A tyrosine on a strand of a Pseudomonas NUDIX hydrolase sits in the middle of the site we are looking at, with leucine and phenylalanine side chains from a 67-residue minibinder gathered around it. The binder meets this target through its first and third helices.

Target sequence: MKQRATIICERDGQILYVRKPKSKWALPGGKIEAGETPFQAAIRELCEETGLKNLELRYLAEYEKDRVTHYVFMTLVPDASEPSPQNEIAACKWLAPKNVTDLKTSTATRSIVKSFARKS

Starting binder: DKREILDRFYDRVKDMLAKAKTPEALKRLMDREVKAFIKENNFSKKLIKHLRLFGMFTLEQTIRRLQ

Co-folded model of the target and the binder:
């Protein structure tokens, strides 16, 4: 069973998506490494992918699909904190939850957003 | 709404968590407050598990700020 930390970053009714070159859009996140808690992985992945740091994370839910368990966290991103693509990330994009089908994303990403993102 | 319930719980405890000075005090406080919140509400078994995980990760974050 693979375990991942996944973060719903929210600002002004929008959610942050990231994309690697030639890949589908996804929520920030990644594999939980040996010796890490899900919280530690969430903090690390958010910083590695977007440069966002020093944000309070709140746990929302476990989401399981296809033998992958996502530990889903959320954070509110201040207007002064601007995410930018880091390391292997090619782009960052803010998009309202209702428009998630406008992006090429995995089923897991769409389900997580639909189930756990703030709706209005 | 699950998120609203978690927000209510967090607002209830955040000031107390900020004042506690040791990991042991924080753990005891969180355990007590989670139990009280569950007792005050008739939550499903699934939501109770969810709230306990929420408490655990919130506690982890708070303890790291002490260090």
């Amino acid at each position: 069973m693979k375990q991942r930390a996944t973060i719903i970053c929210e600002r002004d009714g929008q959610i942050l998506y990231v994309r690697k070159p030639k890949s589908k859009w996804a929520l920030p996140g990644g594999k939980i490494e040996a010796g890490e808690t899900p919280f530690q992985a969430a903090i690390r992945e958010l910083c590695e992918e977007t440069g966002l740091k020093n944000l309070e994370l709140r746990y929302l839910a476990e989401y399981e699909k296809d033998r992958v368990t996502h530990y889903v966290f959320m954070t509110l991103v201040p207007d002064a904190s601007e995410p930018s693509p880091q390391n292997e990330i090619a782009a960052c994009k803010w998009l309202a939850p209702k428009n998630v089908t406008d992006l090429k994303t995995s089923t897991a990403t769409r389900s997580i957003v639909k189930s756990f993102a703030r709706k209005s | 709404d699950k998120r609203e319930i978690l927000d209510r719980f967090y607002d209830r405890v955040k000031d107390m968590l900020a004042k506690a000075k040791t990991p042991e005090a924080l753990k005891r406080l969180m355990d007590r407050e989670v139990k009280a919140f569950i007792k005050e509400n008739n939550f499903s078994k699934k939501l109770i598990k969810h709230l306990r995980l929420f408490g655990m990760f919130t506690l982890e974050q708070t303890i790291r700020r002490l260090q």

All structures and binding effects here come from computation, and none from measurement. Each candidate makes one substitution in the parent sequence, meaning the best design so far.

Binder F57, on helix 3, rests against that tyrosine, target Y59, along with P38, Y71 and F73. Is F57Y enhancing, neutral or detrimental for affinity?

Result: Enhancing, by prediction, so this becomes the parent sequence. Y57 keeps its neighbours except target Y71, while binder R3 gains contact with target M74 and A117. The local contacts do not explain the improvement.

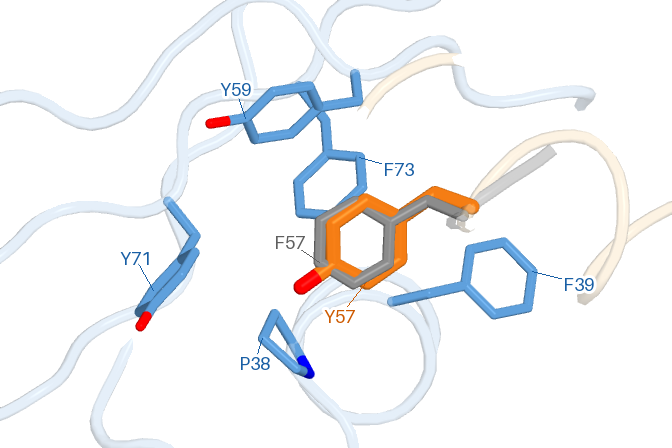
F57Y, with the old side chain gray, the new one orange, and target P38, F39, Y59, Y71 and F73 blue. In every panel, a dashed line is a polar contact in that particular model; only those that persist from model to model count as bonds in the text.

Binder E60, on helix 3, hydrogen-bonds to target T37 and lies against T37 and F39. Which direction does binding move with E60I?

Result: Sharply downward in the prediction, and E60 stays. No reliable bound arrangement emerges. Isoleucine's side chain cannot hydrogen-bond, which may cost the binder an anchor.

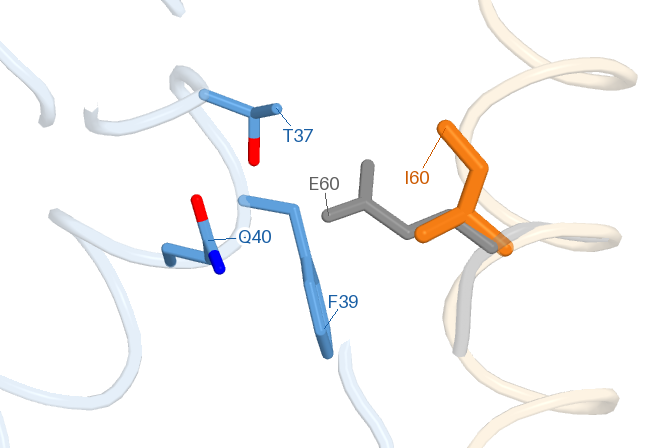
E60I laid onto the parent's pose, near target T37, F39 and Q40.

Binder F54, also on helix 3, touches target R58 and Y59. How does F54Y change affinity?

Result: It is predicted to lower it, so F54 remains. The tyrosine still meets target Y59 and hydrogen-bonds to R58, while binder R3 loses target A117. Perhaps the new bond does not repay the cost of taking water away from the hydroxyl.

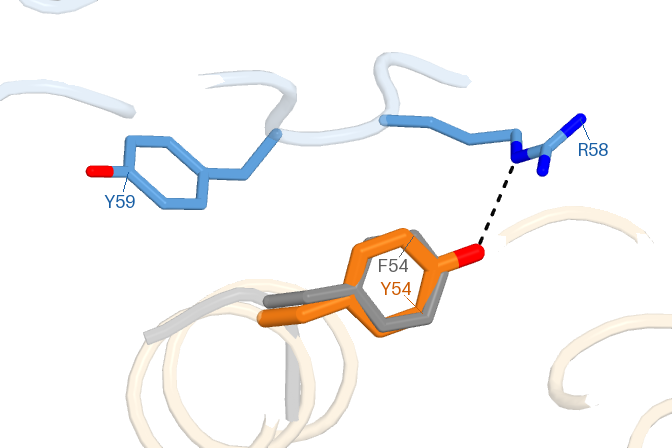
F54Y beside target R58 and Y59.

On helix 1, binder L6 leans on target L60. Does the L6N variant hold onto the target as well as before?

Result: Yes, and it is predicted to hold better, so N6 is carried forward. Its amide hydrogen-bonds to the backbone of target Y59 and L60, suggesting that this strand offers polar partners leucine cannot use. Binder H50 gains target Y59, and binder R64 reaches target I43 and the L55 backbone, although binder R3 and D7 lose some contacts.

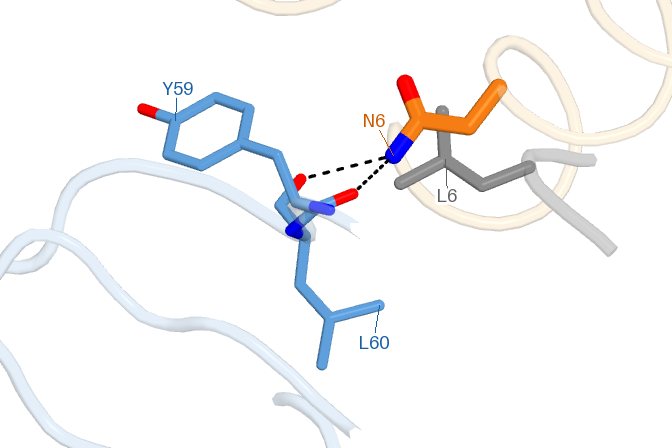
L6N beside target Y59 and L60.

Near the end of helix 3, binder R65 forms a salt bridge with target E56. What would you expect from R65H?

Result: Expect much weaker binding, leaving the parent sequence unchanged. Histidine finds no lasting contact, the binder shifts, and its R64 loses the bond to target L55. A shorter, mostly uncharged side chain probably cannot sustain the bridge.

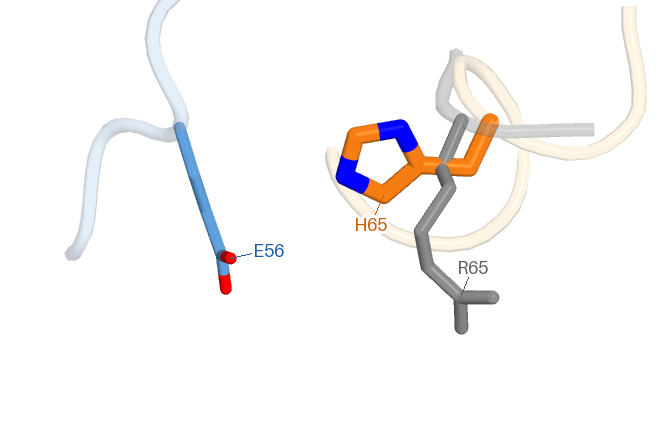
R65H with target E56.

Binder Y57 sits against target P38, Y59 and F73. What does Y57F, restoring the starting residue, do to complex formation?

Result: Complex formation is predicted to be favoured, and F57 rejoins the parent sequence. The ring regains target Y71, while binder R3 loses a salt bridge with target E10. The swap has now helped in both directions. The intervening L6N may change which ring fits best, or the predictions may not reliably separate the two.

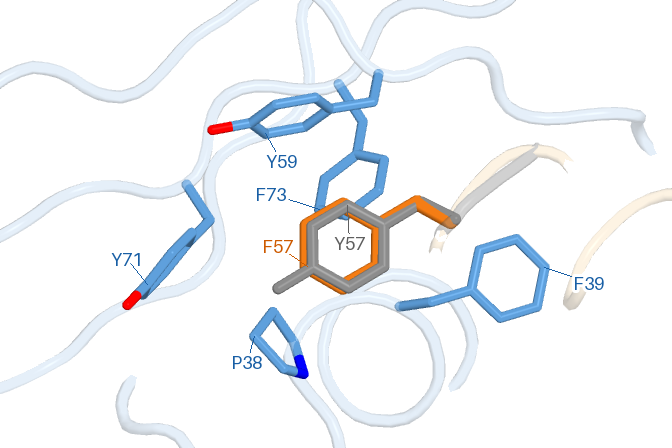
Y57F among target P38, F39, Y59, Y71 and F73.

Binder R65 still pairs with target E56. Would you classify R65K as enhancing, neutral or detrimental?

Result: Neutral for predicted affinity, and R65 is retained. Lysine makes the same salt bridge, which suggests that a positive charge on a long side chain is what counts.

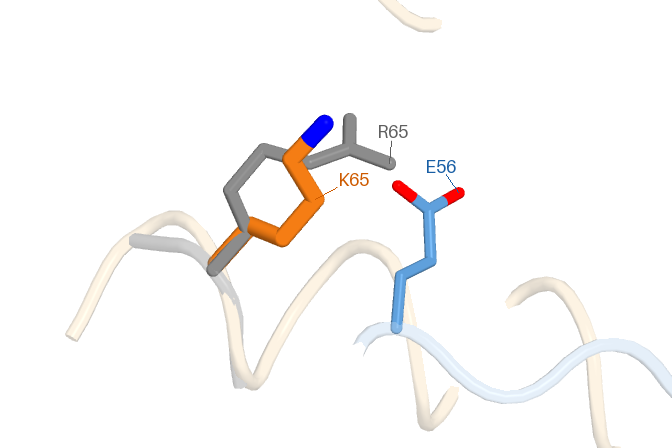
R65K with target E56.

Binder Y10, on helix 1, lies against target R58. Which way does binding move with Y10F?

Result: Nowhere much; predicted binding stays about flat, and Y10 stays too. Phenylalanine has no persistent target contact, so the contact it gives up probably contributes little.

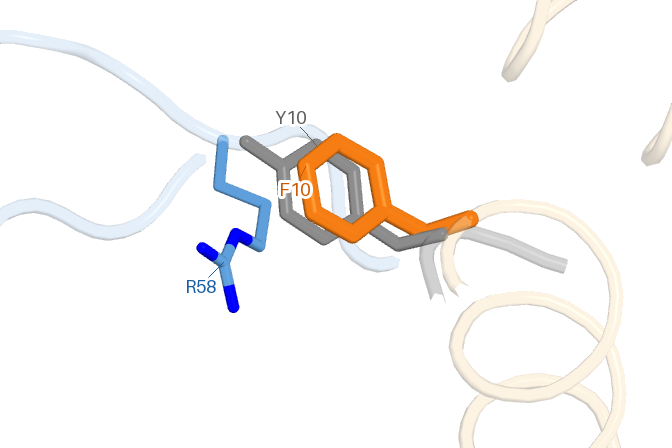
Y10F with target R58.

R65Y puts an aromatic ring in place of the binder arginine that pairs with target E56. How does it change affinity?

Result: It greatly lowers computed affinity and is set aside. Tyrosine finds no stable partner, and the binder sits differently on the target. As with histidine, losing the charge pair is the likely cause.

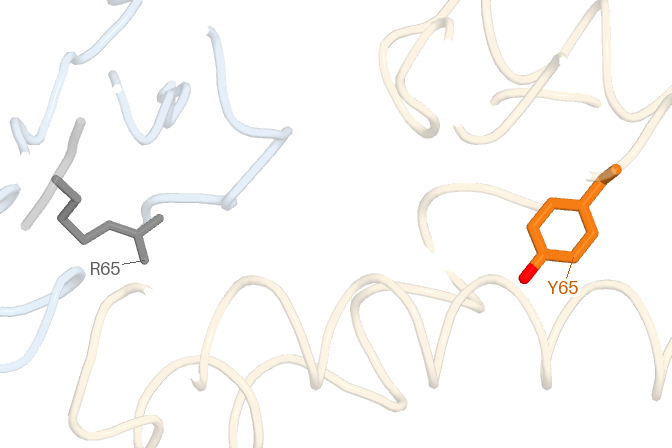
R65Y, with the old binder laid onto the new pose and no target residue near enough to draw.

E60V places a small, branched side chain where the binder's glutamate meets target T37 and F39. Does this candidate hold on as well as its parent?

Result: No, it is predicted to hold far less well and is dropped. As with isoleucine, the binder cannot be placed with confidence, plausibly because the hydrogen bond to target T37 is gone.

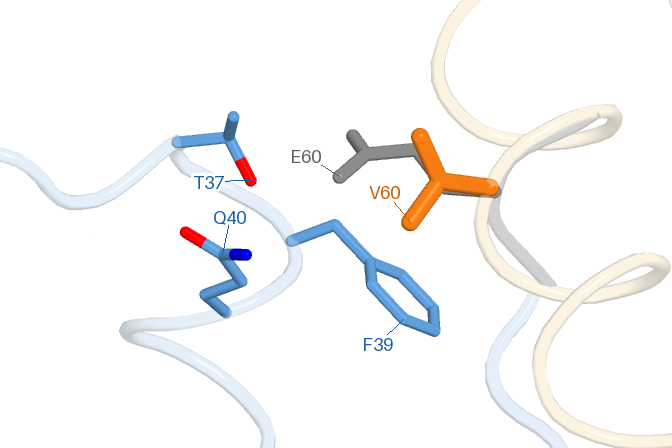
E60V laid onto the parent's pose, near target T37, F39 and Q40.

E60W offers target T37 and F39 a large aromatic surface in place of that same glutamate. What would you expect?

Result: Expect far weaker binding, so E60 stays. Again there is no trustworthy bound arrangement. Hydrophobic replacements both small and large fare badly, pointing to glutamate's polar chemistry more than its size.

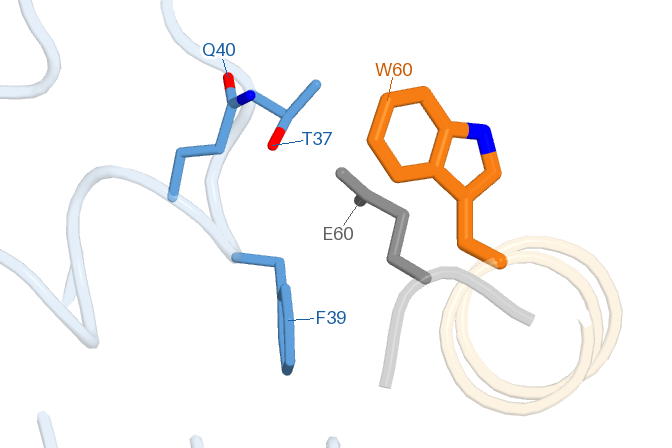
E60W near target T37, F39 and Q40.

Binder N6 hydrogen-bonds to the backbone of target Y59 and L60. Can you predict the effect of N6D on complex formation?

Result: It is predicted to be largely unaffected, and N6 is kept. Aspartate only grazes target R58, Y59 and L60, while binder Y10 and H50 lose target R58 and A61, respectively. The contacts do not explain this tolerance, which cautions against crediting the L6N gain solely to hydrogen bonds.

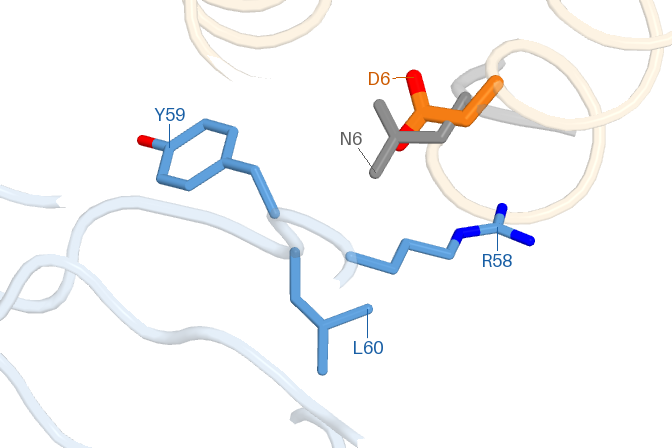
N6D beside target R58, Y59 and L60.

Binder Q61, on helix 3, nestles against target F39 and E56 and hydrogen-bonds to the L57 backbone. Is Q61Y enhancing, neutral or detrimental?

Result: Strongly detrimental to predicted affinity, so Q61 remains. Tyrosine still touches target F39 and E56, but the backbone bond disappears, as does the bridge from binder R65 to target E56. The ring likely disrupts polar contacts that the slimmer amide allows.

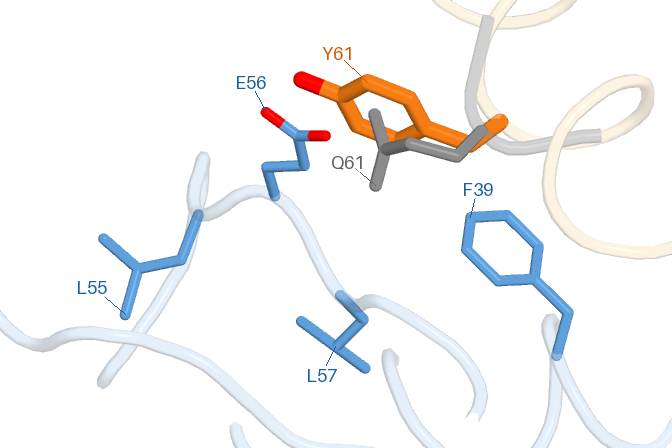
Q61Y among target F39, L55, E56 and L57.

Binder L53, on helix 3, rests on target Y59. Which direction does binding take with L53K?

Result: Downward, as modelled, and L53 stays. Lysine keeps the contact and even adds a salt bridge with target E62. That bridge may not compensate for replacing a hydrophobic side chain with a partly buried charge.

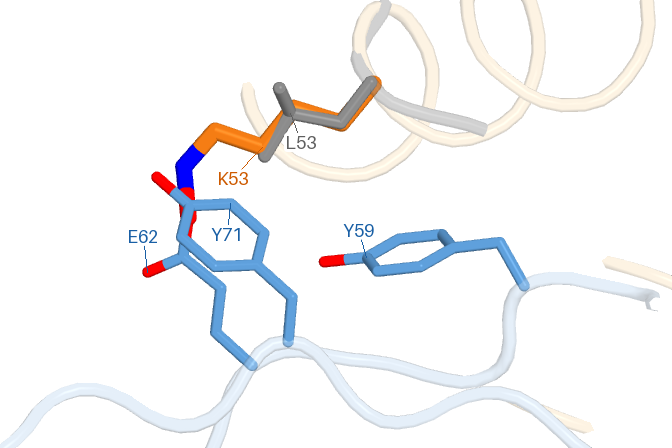
L53K near target Y59, E62 and Y71.

Binder D7, on helix 1, has no consistent target partner in the current parent sequence. How does D7Y change affinity?

Result: It leaves predicted affinity about the same and is not adopted. Tyrosine finds no regular partner either, suggesting that little rides on this position. Binder R3 loses its bond to target F116, and binder Y10 leaves target R58, at no apparent cost.

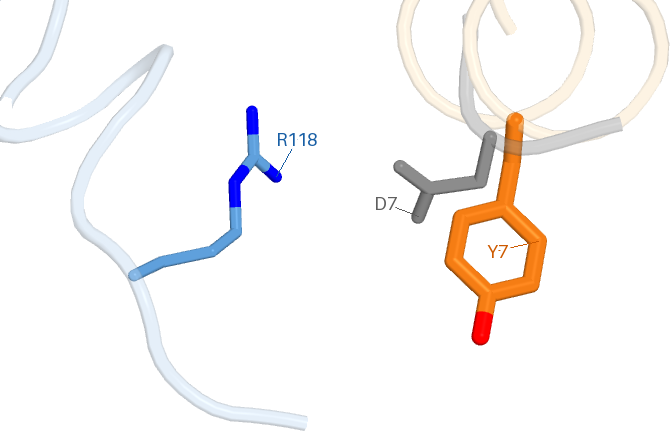
D7Y with target R118.

Binder R3, on helix 1, hydrogen-bonds to the backbone of target F116 and lies against the likewise positive target R118. Does the R3L variant hold on as well as before?

Result: Yes, and its predicted grip is better, making it the parent sequence. Leucine settles against target L60 and F116, while binder H50 loses target Y59. Relief of charge repulsion and new hydrophobic contact probably both help.

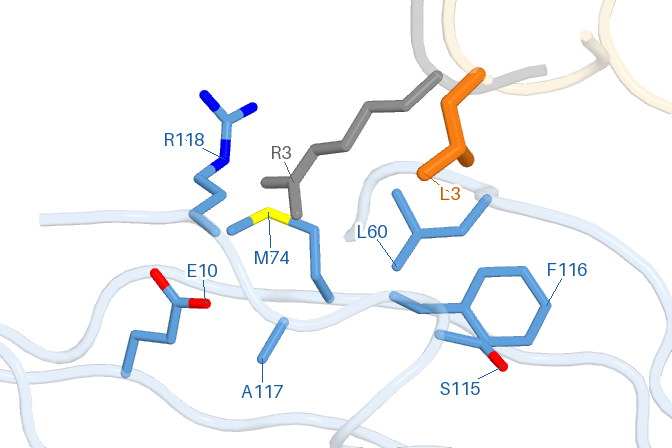
R3L with nearby target residues, including L60, F116 and R118.

Binder F57 is surrounded by target P38, Y59, Y71 and F73. What would you expect from F57E?

Result: Expect much weaker binding, so F57 is kept. Glutamate loses target Y71 but retains the other neighbours and hydrogen-bonds to the target F39 backbone. Contacts also rearrange along helix 3, with binder E60 gaining target Q40 and binder R64 losing target I43. Burying a charge among these rings likely costs more than the new bonds return.

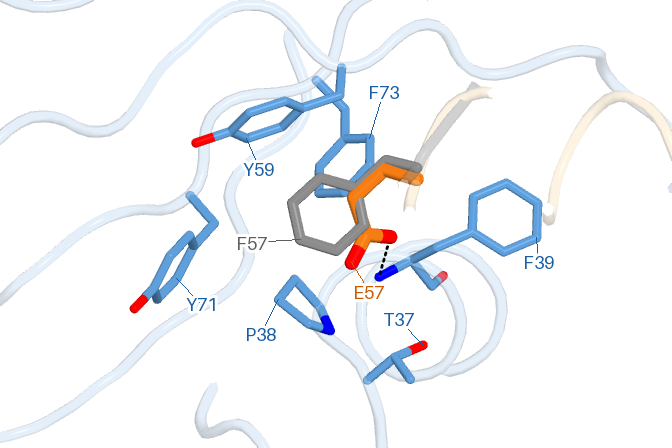
F57E among target T37, P38, F39, Y59, Y71 and F73.

The best design overall carries R3L and L6N, and is predicted to bind far better than the start, with a confidently modelled interface.

Its sequence: DKLEINDRFYDRVKDMLAKAKTPEALKRLMDREVKAFIKENNFSKKLIKHLRLFGMFTLEQTIRRLQ

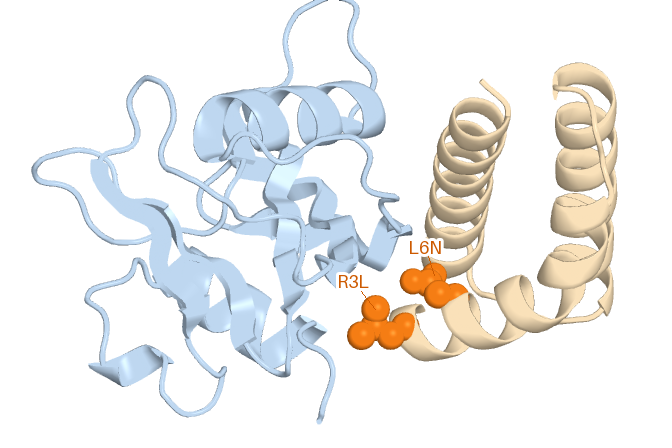
The whole final complex, with the target pale blue, the binder pale orange and the side chains changed by R3L and L6N as orange spheres.

So what does this target want? The predictions favour a helix 3 that combines hydrophobic packing with well-placed polar groups. Binder position 57 suits an aromatic ring against target P38, Y59, Y71 and F73, with phenylalanine preferred once N6 is present. Nearby, leucine beats lysine at 53 and phenylalanine beats tyrosine at 54. Glutamate at 60 bonds to target T37, and glutamine at 61 to the target L57 backbone, both lying against target F39. Position 65 favours arginine or lysine, apparently to pair with target E56, although that bridge is not among the best design's contacts.

On helix 1, the predictions favour leucine at 3, facing target L60 and F116, and a small polar residue, asparagine or aspartate, at 6. Positions 7 and 10 tolerate the substitutions tried.

The predictions argue against a positive charge beside target R118, charged replacements like L53K and F57E, hydrophobic residues at binder position 60, a bulky ring at 61, and loss of the positive charge at 65. A new hydrogen bond or salt bridge is no guarantee of better predicted binding, so weigh it against what the old side chain supplies.